The target is 8-oxo-dGTP diphosphatase from Gammaproteobacteria.

Target sequence: MQRNTKSAQAGFVVLGVNMQTNIIHVAVGVIIRQQQILLALRSSKQHQGGKWEFPGGKVEASETVQQALARELLEEVAIEVTNSSAFMQLEYAYPEKTVLLDIYLVSSFTGEPHGREGQPLRWVDIAELGSIEFPDANQPIVERIKQYFASLDAQ

Starting minibinder: QPPPLPRIRVRFADPLTPEQVRPILRAFFRAMAKRLDSPEGLRRLAEALEEAYREWLRRRAEEAAQ

Folding the sequences together gives this model.
């Protein structure tokens, strides 16, 4: 029972947590190939200056996060995930809604990525991530990616 | 009385040092601050998150050492 709360998490217990607020659970893929990350440009973000984002989508009630990630990546960028692992989670619990970003590293896949909805895709070198304009909510992911690869290089 | 700040939970697959966590939490808090209308709220939240995370790390280290 209480053992479930001692895992590697940093957080607060907030009295009056938004029990009536819908939780939007989003699977996010950090897709890696040869020290490059795959990003997608969503057309619905035209008013935000064409910001790039990590591919992914909403986890449906009948899916695990990894099932949702695999489905979304096949549907959006035409890849079949063959290896993924948990990377980090970000929960944005605002008064009007809660968004849980559940981020996975996708370390292997088959297929050649392309935007199946017509969206542009871009392979970005890790060294160039700092020059990419991401939505603010994604910046913690970018910081963690840079650290993660920096630690691999130091090994 | 309603809490003035949103509930925050950040989890990592690997254990991280406070120095590794700090820039990630700063980015997370900055993203939230654009939804908050209080510069003081931003500062208070950052301090609380850093202290909570340091306390959590200390607790884990104590549990591992038994």
């Amino acid at each position: 029972m209480q053992r479930n709360t001692k895992s590697a998490q940093a957080g607060f217990v907030v009295l009056g947590v938004n029990m009536q607020t819908n939780i939007i659970h989003v699977a996010v893929g950090v897709i890696i190939r040869q020290q490059q990350i795959l990003l997608a440009l969503r057309s619905s973000k035209q008013h935000q200056g064409g910001k790039w984002e990590f591919p992914g989508g909403k986890v449906e009630a009948s899916e695990t996060v990894q099932q949702a990630l695999a489905r979304e990546l096949l549907e959006e960028v035409a890849i079949e995930v063959t290896n993924s692992s948990a990377f980090m989670q970000l929960e944005y619990a605002y008064p009007e809604k809660t968004v849980l970003l559940d981020i996975y590293l996708v370390s292997s896949f088959t297929g050649e990525p392309h935007g199946r909805e017509g969206q542009p895709l871009r392979w970005v070198d890790i060294a160039e991530l700092g020059s990419i304009e991401f939505p603010d909510a994604n910046q913690p992911i970018v910081e963690r990616i840079k650290q993660y690869f920096a630690s691999l290089d130091a090994q | 009385q309603p809490p003035p700040l949103p509930r925050i939970r950040v989890r990592f697959a690997d254990p991280l040092t406070p120095e590794q966590v700090r820039p990630i939490l700063r980015a997370f808090f900055r993203a939230m601050a654009k939804r908050l209308d209080s510069p003081e709220g931003l500062r208070r939240l950052a301090e609380a998150l850093e202290e909570a995370y340091r306390e959590w790390l200390r607790r884990r280290a104590e549990e591992a050492a038994q």

All structures and changes in binding described here come from computation, not experiment.

What does Arg7→Glu + Arg11→Leu + Ala13→Phe + Arg35→Glu do to the starting binder, whose placement on the target is too uncertain to assign contacts?

Prediction: The swaps are expected to reduce affinity. The placement stays uncertain, so no contact explains the loss.

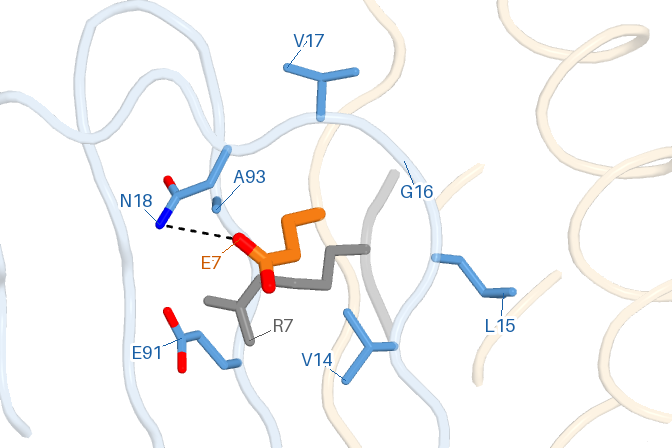
Arg7→Glu near target Val14, Val17 and Ala93, with the old side chain gray, the new one orange and target residues blue. Each close-up shows one of several predicted models, with close polar atoms joined by dashes; the text follows the consensus of the predictions, so the two can differ.

What about Val10→Asn, in the binder's strand, where the valine has no reliable contacts?

Prediction: This is expected to hurt, and the binder still has no definite position. Asparagine generally suits strands less well than valine, which may contribute.

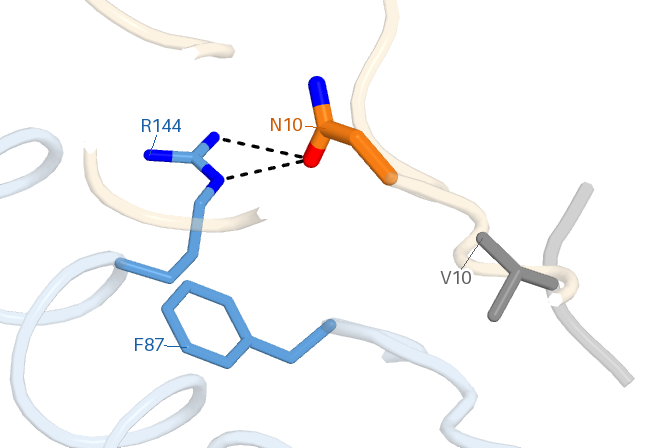
Val10→Asn in an overlay, with target Phe87 and Arg144.

How does Met32→Gln fare in the binder's first helix, again with no known partner for the old residue?

Prediction: It is expected to enhance affinity greatly, and this becomes the working design. Gln32 hydrogen-bonds to target Asp136. An amide can make polar contacts that methionine cannot, which may help the helix settle.

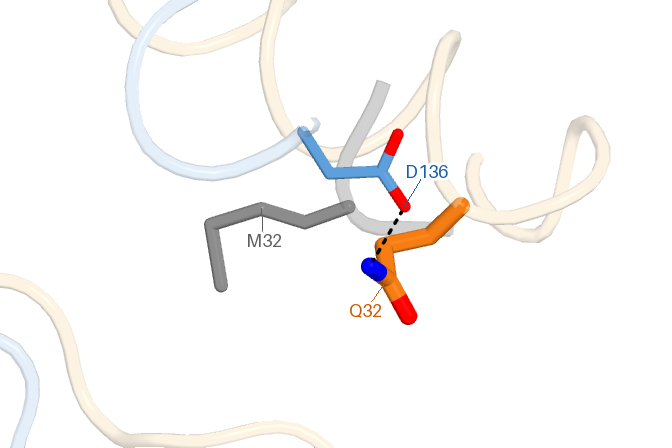
Met32→Gln in an overlay, with target Asp136.

What follows from Arg11→Asn + Asp14→Leu + Pro23→Ala + Phe28→Leu? Binder Arg11 pairs backbones with target Gln89, and Asp14 forms a salt bridge with target Arg144. In the first helix, Pro23 grazes target Glu143 and Gln147, while Phe28 rests against target Tyr92, Asp136, Ala137 and Pro140.

Prediction: The set is expected to help and becomes the working design. Asn11 adds a hydrogen bond to target Gln89, Leu14 meets target Tyr148, Ala23 meets target Glu143, and Leu28 nestles among target Phe12, Tyr92 and Pro140. The binder shifts, losing Gln32's bond to target Asp136 but pairing Ile8 with target Val14. No swap can be credited alone.

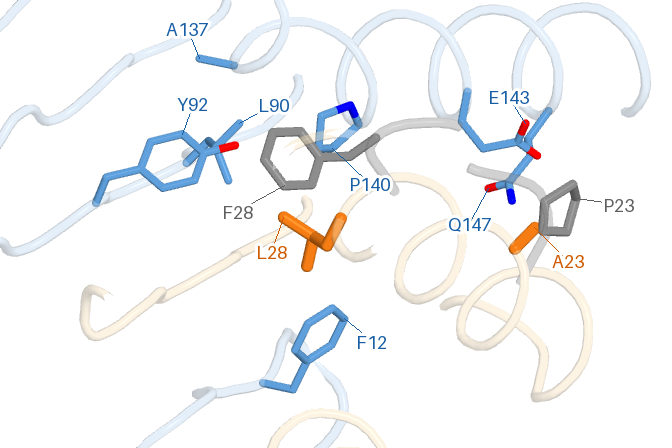
Phe28→Leu + Pro23→Ala, with target Phe12, Tyr92, Pro140 and Glu143.

What happens with Asn11→Arg + Leu14→Asp, which restores two original residues? Binder Asn11 bonds to target Gln89, and Leu14 touches target Tyr148.

Prediction: The reversal is expected to enhance affinity, giving a new working design. Arg11 keeps the backbone pairing and Asp14 only brushes target Arg144, so the contacts offer little explanation. The previous gain evidently comes from Ala23, Leu28 or both, perhaps through a more regular helix or a closer fit.

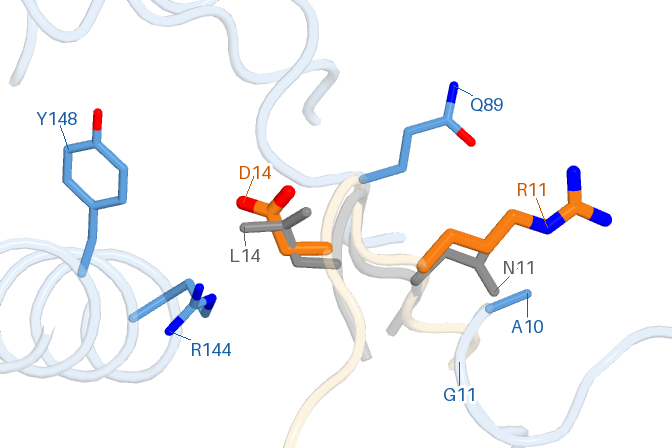
Asn11→Arg + Leu14→Asp, with target Gln89, Arg144 and Tyr148.

What is the effect of Leu28→Lys, where the binder's leucine lies against target Phe12, Tyr92 and Pro140?

Prediction: Affinity is expected to fall sharply, so Leu28 stays. Lysine reaches target Tyr92, Asp136, Ala137 and Pro140 but leaves target Phe12. The binder shifts and loses backbone bonds to target Val14 and Val17. A charge is probably costly in this largely nonpolar patch.

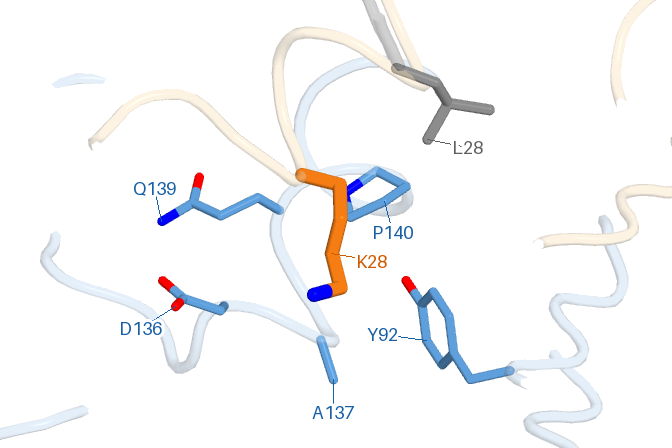
Leu28→Lys in an overlay, with target Tyr92, Asp136 and Pro140.

How about Arg7→Ile? This binder strand residue touches target Val13 and pairs backbones with target Ala93.

Prediction: The swap is expected to hurt badly. Isoleucine keeps the pairing but contacts target Gly16, Val17 and Asn18 in place of Val13, and binder Leu5 loses its backbone bond to target Val17. The branched side chain may disturb that neighboring loop.

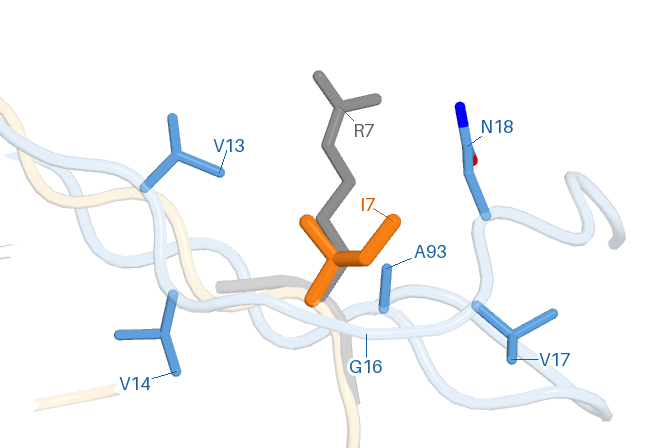
Arg7→Ile, with target Val13, Gly16, Val17, Asn18 and Ala93.

What comes of Pro4→Leu + Phe12→His + Asp14→Gln + Ile24→Tyr? Binder Pro4 touches target Val17 and Pro95. Binder Phe12 pairs backbones with target Ala10 and sits among target Gly11, Phe12, Met88 and Arg144. Asp14 skims target Arg144, and Ile24 contacts target Phe12, Glu143 and Arg144.

Prediction: A large loss of affinity is expected. Leu4 moves to target Tyr94, His12 retains only target Arg144, and Gln14 has no lasting partner. Tyr24 hydrogen-bonds to target Gln147 but leaves target Phe12, and the shifted binder loses strand bonds. Weaker nonpolar packing is plausible, though blame cannot be assigned.

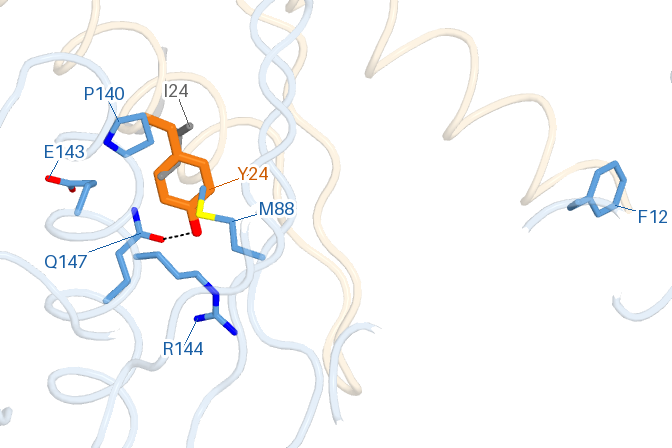
Ile24→Tyr, with target Phe12, Met88, Arg144 and Gln147.

How does the binder respond to Arg11→Phe + Pro15→Ser + Val21→Ile + Arg59→Asn? Arg11 pairs with target Gln89, Pro15 has no regular partner, Val21 touches target Phe12, and Arg59, in the second helix, touches target Ala8.

Prediction: These swaps are expected to reduce affinity. Phe11 keeps the pairing and leans on target Gln89, but the other three make no persistent contact. The binder shifts and loses backbone bonds to target Val14 and Val17, which likely outweighs the added packing.

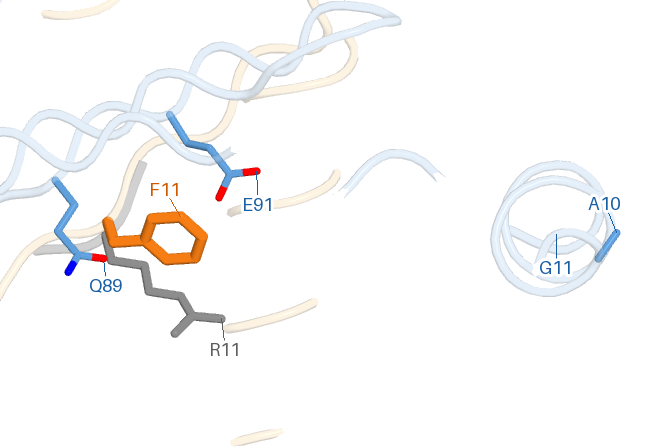
Arg11→Phe, with target Gln89 and Glu91.

What would Gln20→Arg + Gln32→Arg do? Binder Gln20 touches and hydrogen-bonds to target Gln147, while Gln32 now lies against target Tyr92 and bonds to target Tyr94.

Prediction: The pair is expected to hurt severely, and the binder can no longer be placed reliably. Long, charged side chains may fit poorly where the neutral amides sit, though either swap could be responsible.

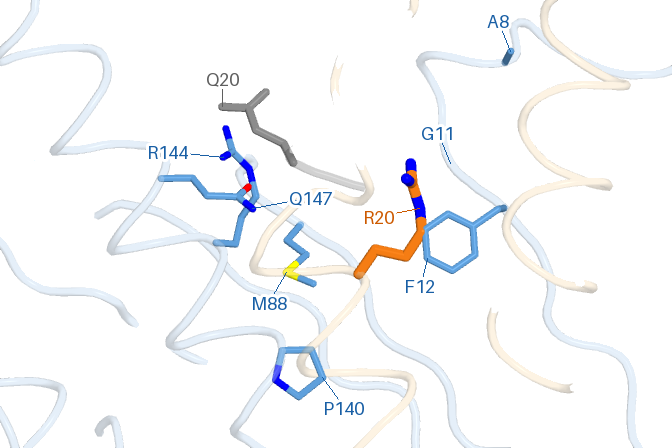
Gln20→Arg in an overlay, with target Arg144 and Gln147.

And Phe12→Tyr + Ile24→Lys + Trp56→Thr + Glu63→Leu? Binder Phe12, Ile24 and Trp56 all touch the target's Phe12, and Glu63 hydrogen-bonds to target Ser7 and the backbone of target Ala8.

Prediction: Affinity is expected to drop steeply, with no dependable binding position left. Three swaps make the surroundings of target Phe12 more polar, probably weakening a hydrophobic cluster, and the fourth removes a hydrogen-bonding side chain.

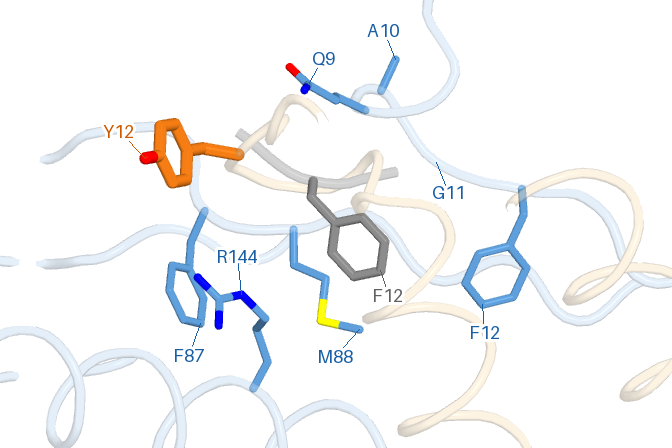
Phe12→Tyr in an overlay, with target Gly11, Phe12, Met88 and Arg144.

Where does Leu5→Ala + Gln20→Asn + Leu25→Met + Glu62→Leu lead? Binder Leu5 pairs backbones with target Val17, Gln20 bonds to target Gln147, Leu25 touches target Phe12, and Glu62 has no consistent partner.

Prediction: This design is expected to reduce affinity substantially. Asn20 still bonds to target Gln147, but Ala5, Met25 and Leu62 hold no contacts, and the shifted binder loses Ile8's pairing with target Val14. Looser strand pairing and packing may both contribute.

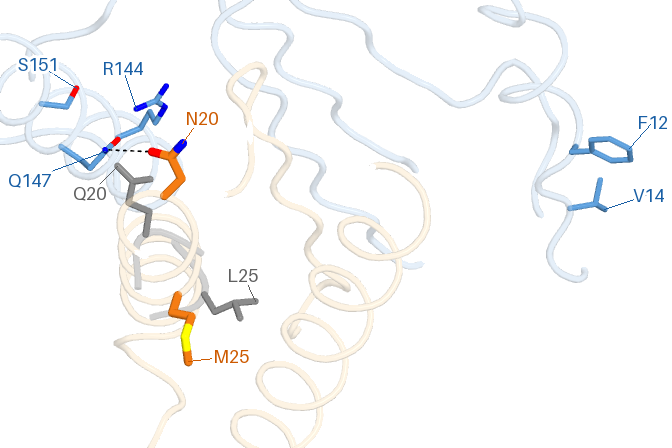
Gln20→Asn + Leu25→Met, with target Phe12 and Gln147.

What does Ala48→Ile do in the binder's second helix, where alanine lightly brushes target Val14 and Leu15?

Prediction: It is expected to hurt considerably. Isoleucine presses against target Val14, but the binder loses backbone bonds to target Ala10 and Val17. The extra bulk probably pushes the paired strands out of alignment.

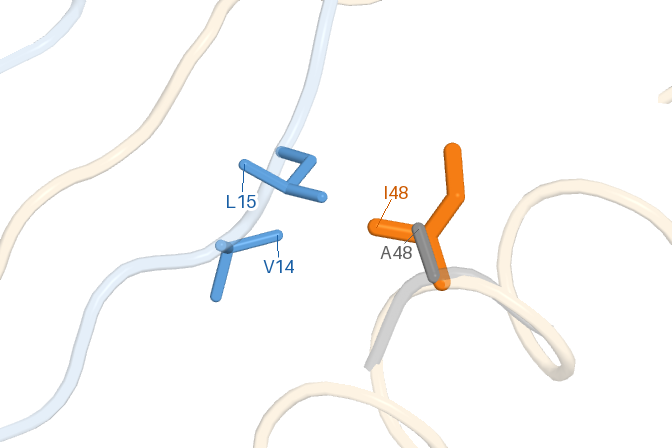
Ala48→Ile, with target Val14 and Leu15.

What about Ala52→Glu, one helical turn along, where the binder's alanine rests on target Val14?

Prediction: This is expected to reduce affinity greatly. Glutamate finds no stable partner, binder Val21 leaves target Phe12, and Leu5's backbone bond disappears. A larger, charged group likely suits this close nonpolar contact poorly.

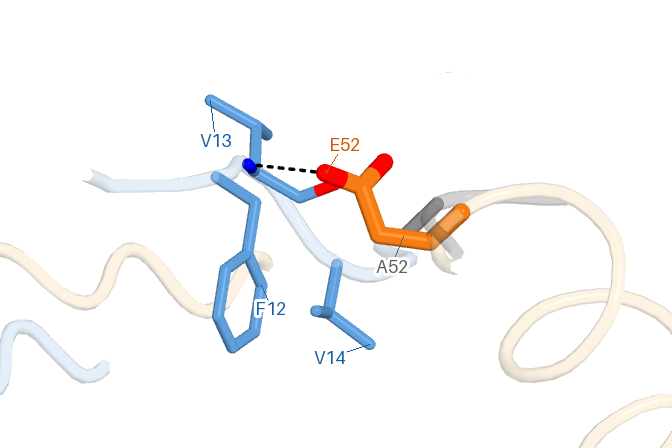
Ala52→Glu, with target Phe12, Val13 and Val14.

How does Phe12→Arg + Ala13→Ser turn out? Binder Phe12 sits among target Gly11, Phe12, Met88 and Arg144, while Ala13 touches and pairs backbones with target Phe87.

Prediction: The swaps are expected to hurt greatly. The binder docks differently, with Arg12 just grazing target Ser85 and Ala86, and Ser13 grazing target Leu105. Arginine is probably unwelcome in a nonpolar pocket bordered by another arginine, although it is not tested alone.

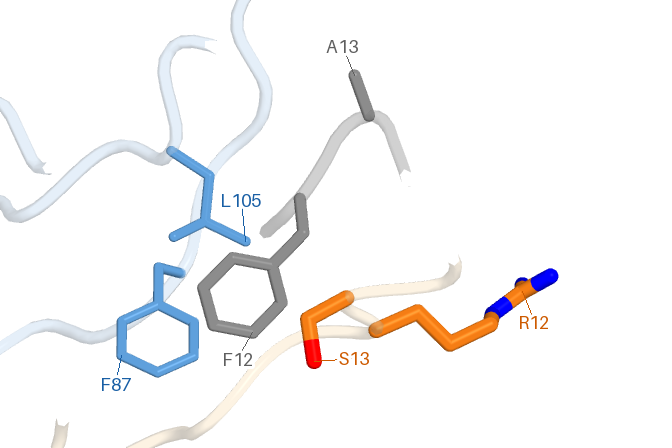
Phe12→Arg + Ala13→Ser in an overlay, with target Phe87 and Leu105.

What results from Phe12→Tyr + Leu16→Arg? Binder Phe12 and Leu16 both lie against target Arg144.

Prediction: A major loss of affinity is expected, and the binder's position becomes uncertain. The hydroxyl may crowd the pocket, or Arg16 may repel target Arg144. Both designs containing Tyr12 lose their placement, but both carry other swaps.

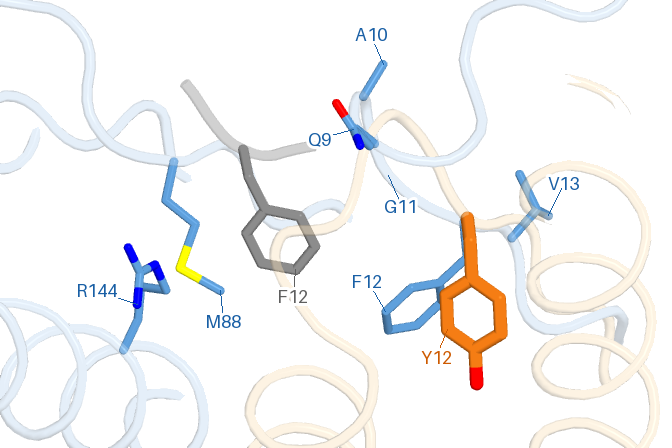
Phe12→Tyr in an overlay, with target Phe12, Met88 and Arg144.

What does Val10→Tyr + Phe12→Met bring? Binder Val10 touches and pairs backbones with the target's Phe12, while the binder's Phe12 pairs with target Ala10 and fills the pocket by target Met88.

Prediction: The two are expected to reduce affinity sharply. The binder relocates, with Tyr10 contacting target Arg33, Phe109 and Glu112, and Met12 contacting target Ile32, Leu105 and Ser107. The move suggests that the original site depends on side-chain shape as well as hydrophobicity.

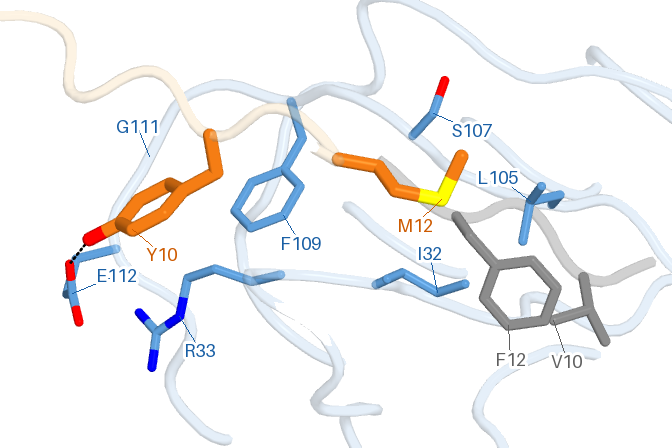
Val10→Tyr + Phe12→Met in an overlay, with target Ile32, Arg33, Leu105, Ser107, Phe109 and Glu112.

The best design overall carries Pro23→Ala + Phe28→Leu + Met32→Gln. It has a confidently modelled interface and is expected to bind far better than the starting binder.

Final sequence: QPPPLPRIRVRFADPLTPEQVRAILRALFRAQAKRLDSPEGLRRLAEALEEAYREWLRRRAEEAAQ

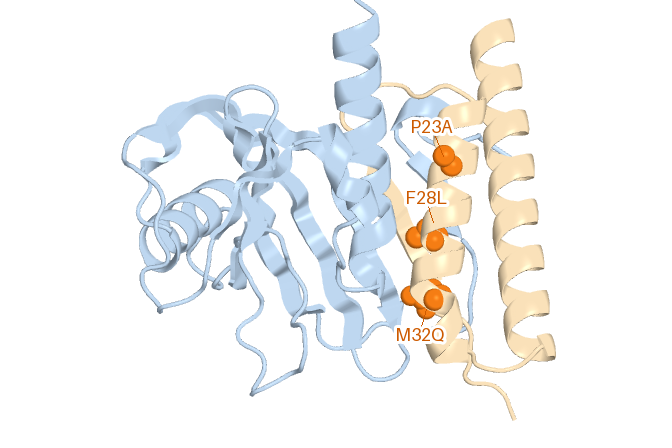
The final complex, with the target pale blue, the binder pale orange and side chains that differ from the start as orange spheres.

The predictions favor a binder strand paired on both edges. Binder residues 5, 8, 10 and 12 bond to target Val17, Val14, Phe12 and Ala10, while residues 7, 9, 11 and 13 bond to target Ala93, Glu91, Gln89 and Phe87. Around the target's Phe12, they favor nonpolar binder side chains: Val10, Phe12, Val21, Ile24, Leu25, Leu28 and Trp56, though most are tested only in combination. They also favor alanine at binder positions 48 and 52 beside target Val14, arginine over isoleucine at 7, and glutamine at 20 and 32, near target Gln147 and Tyr94. The changes to avoid are charge in the hydrophobic cluster, bulk beside target Val14, replacement of binder Phe12, and new side-chain contacts gained at the cost of backbone pairing.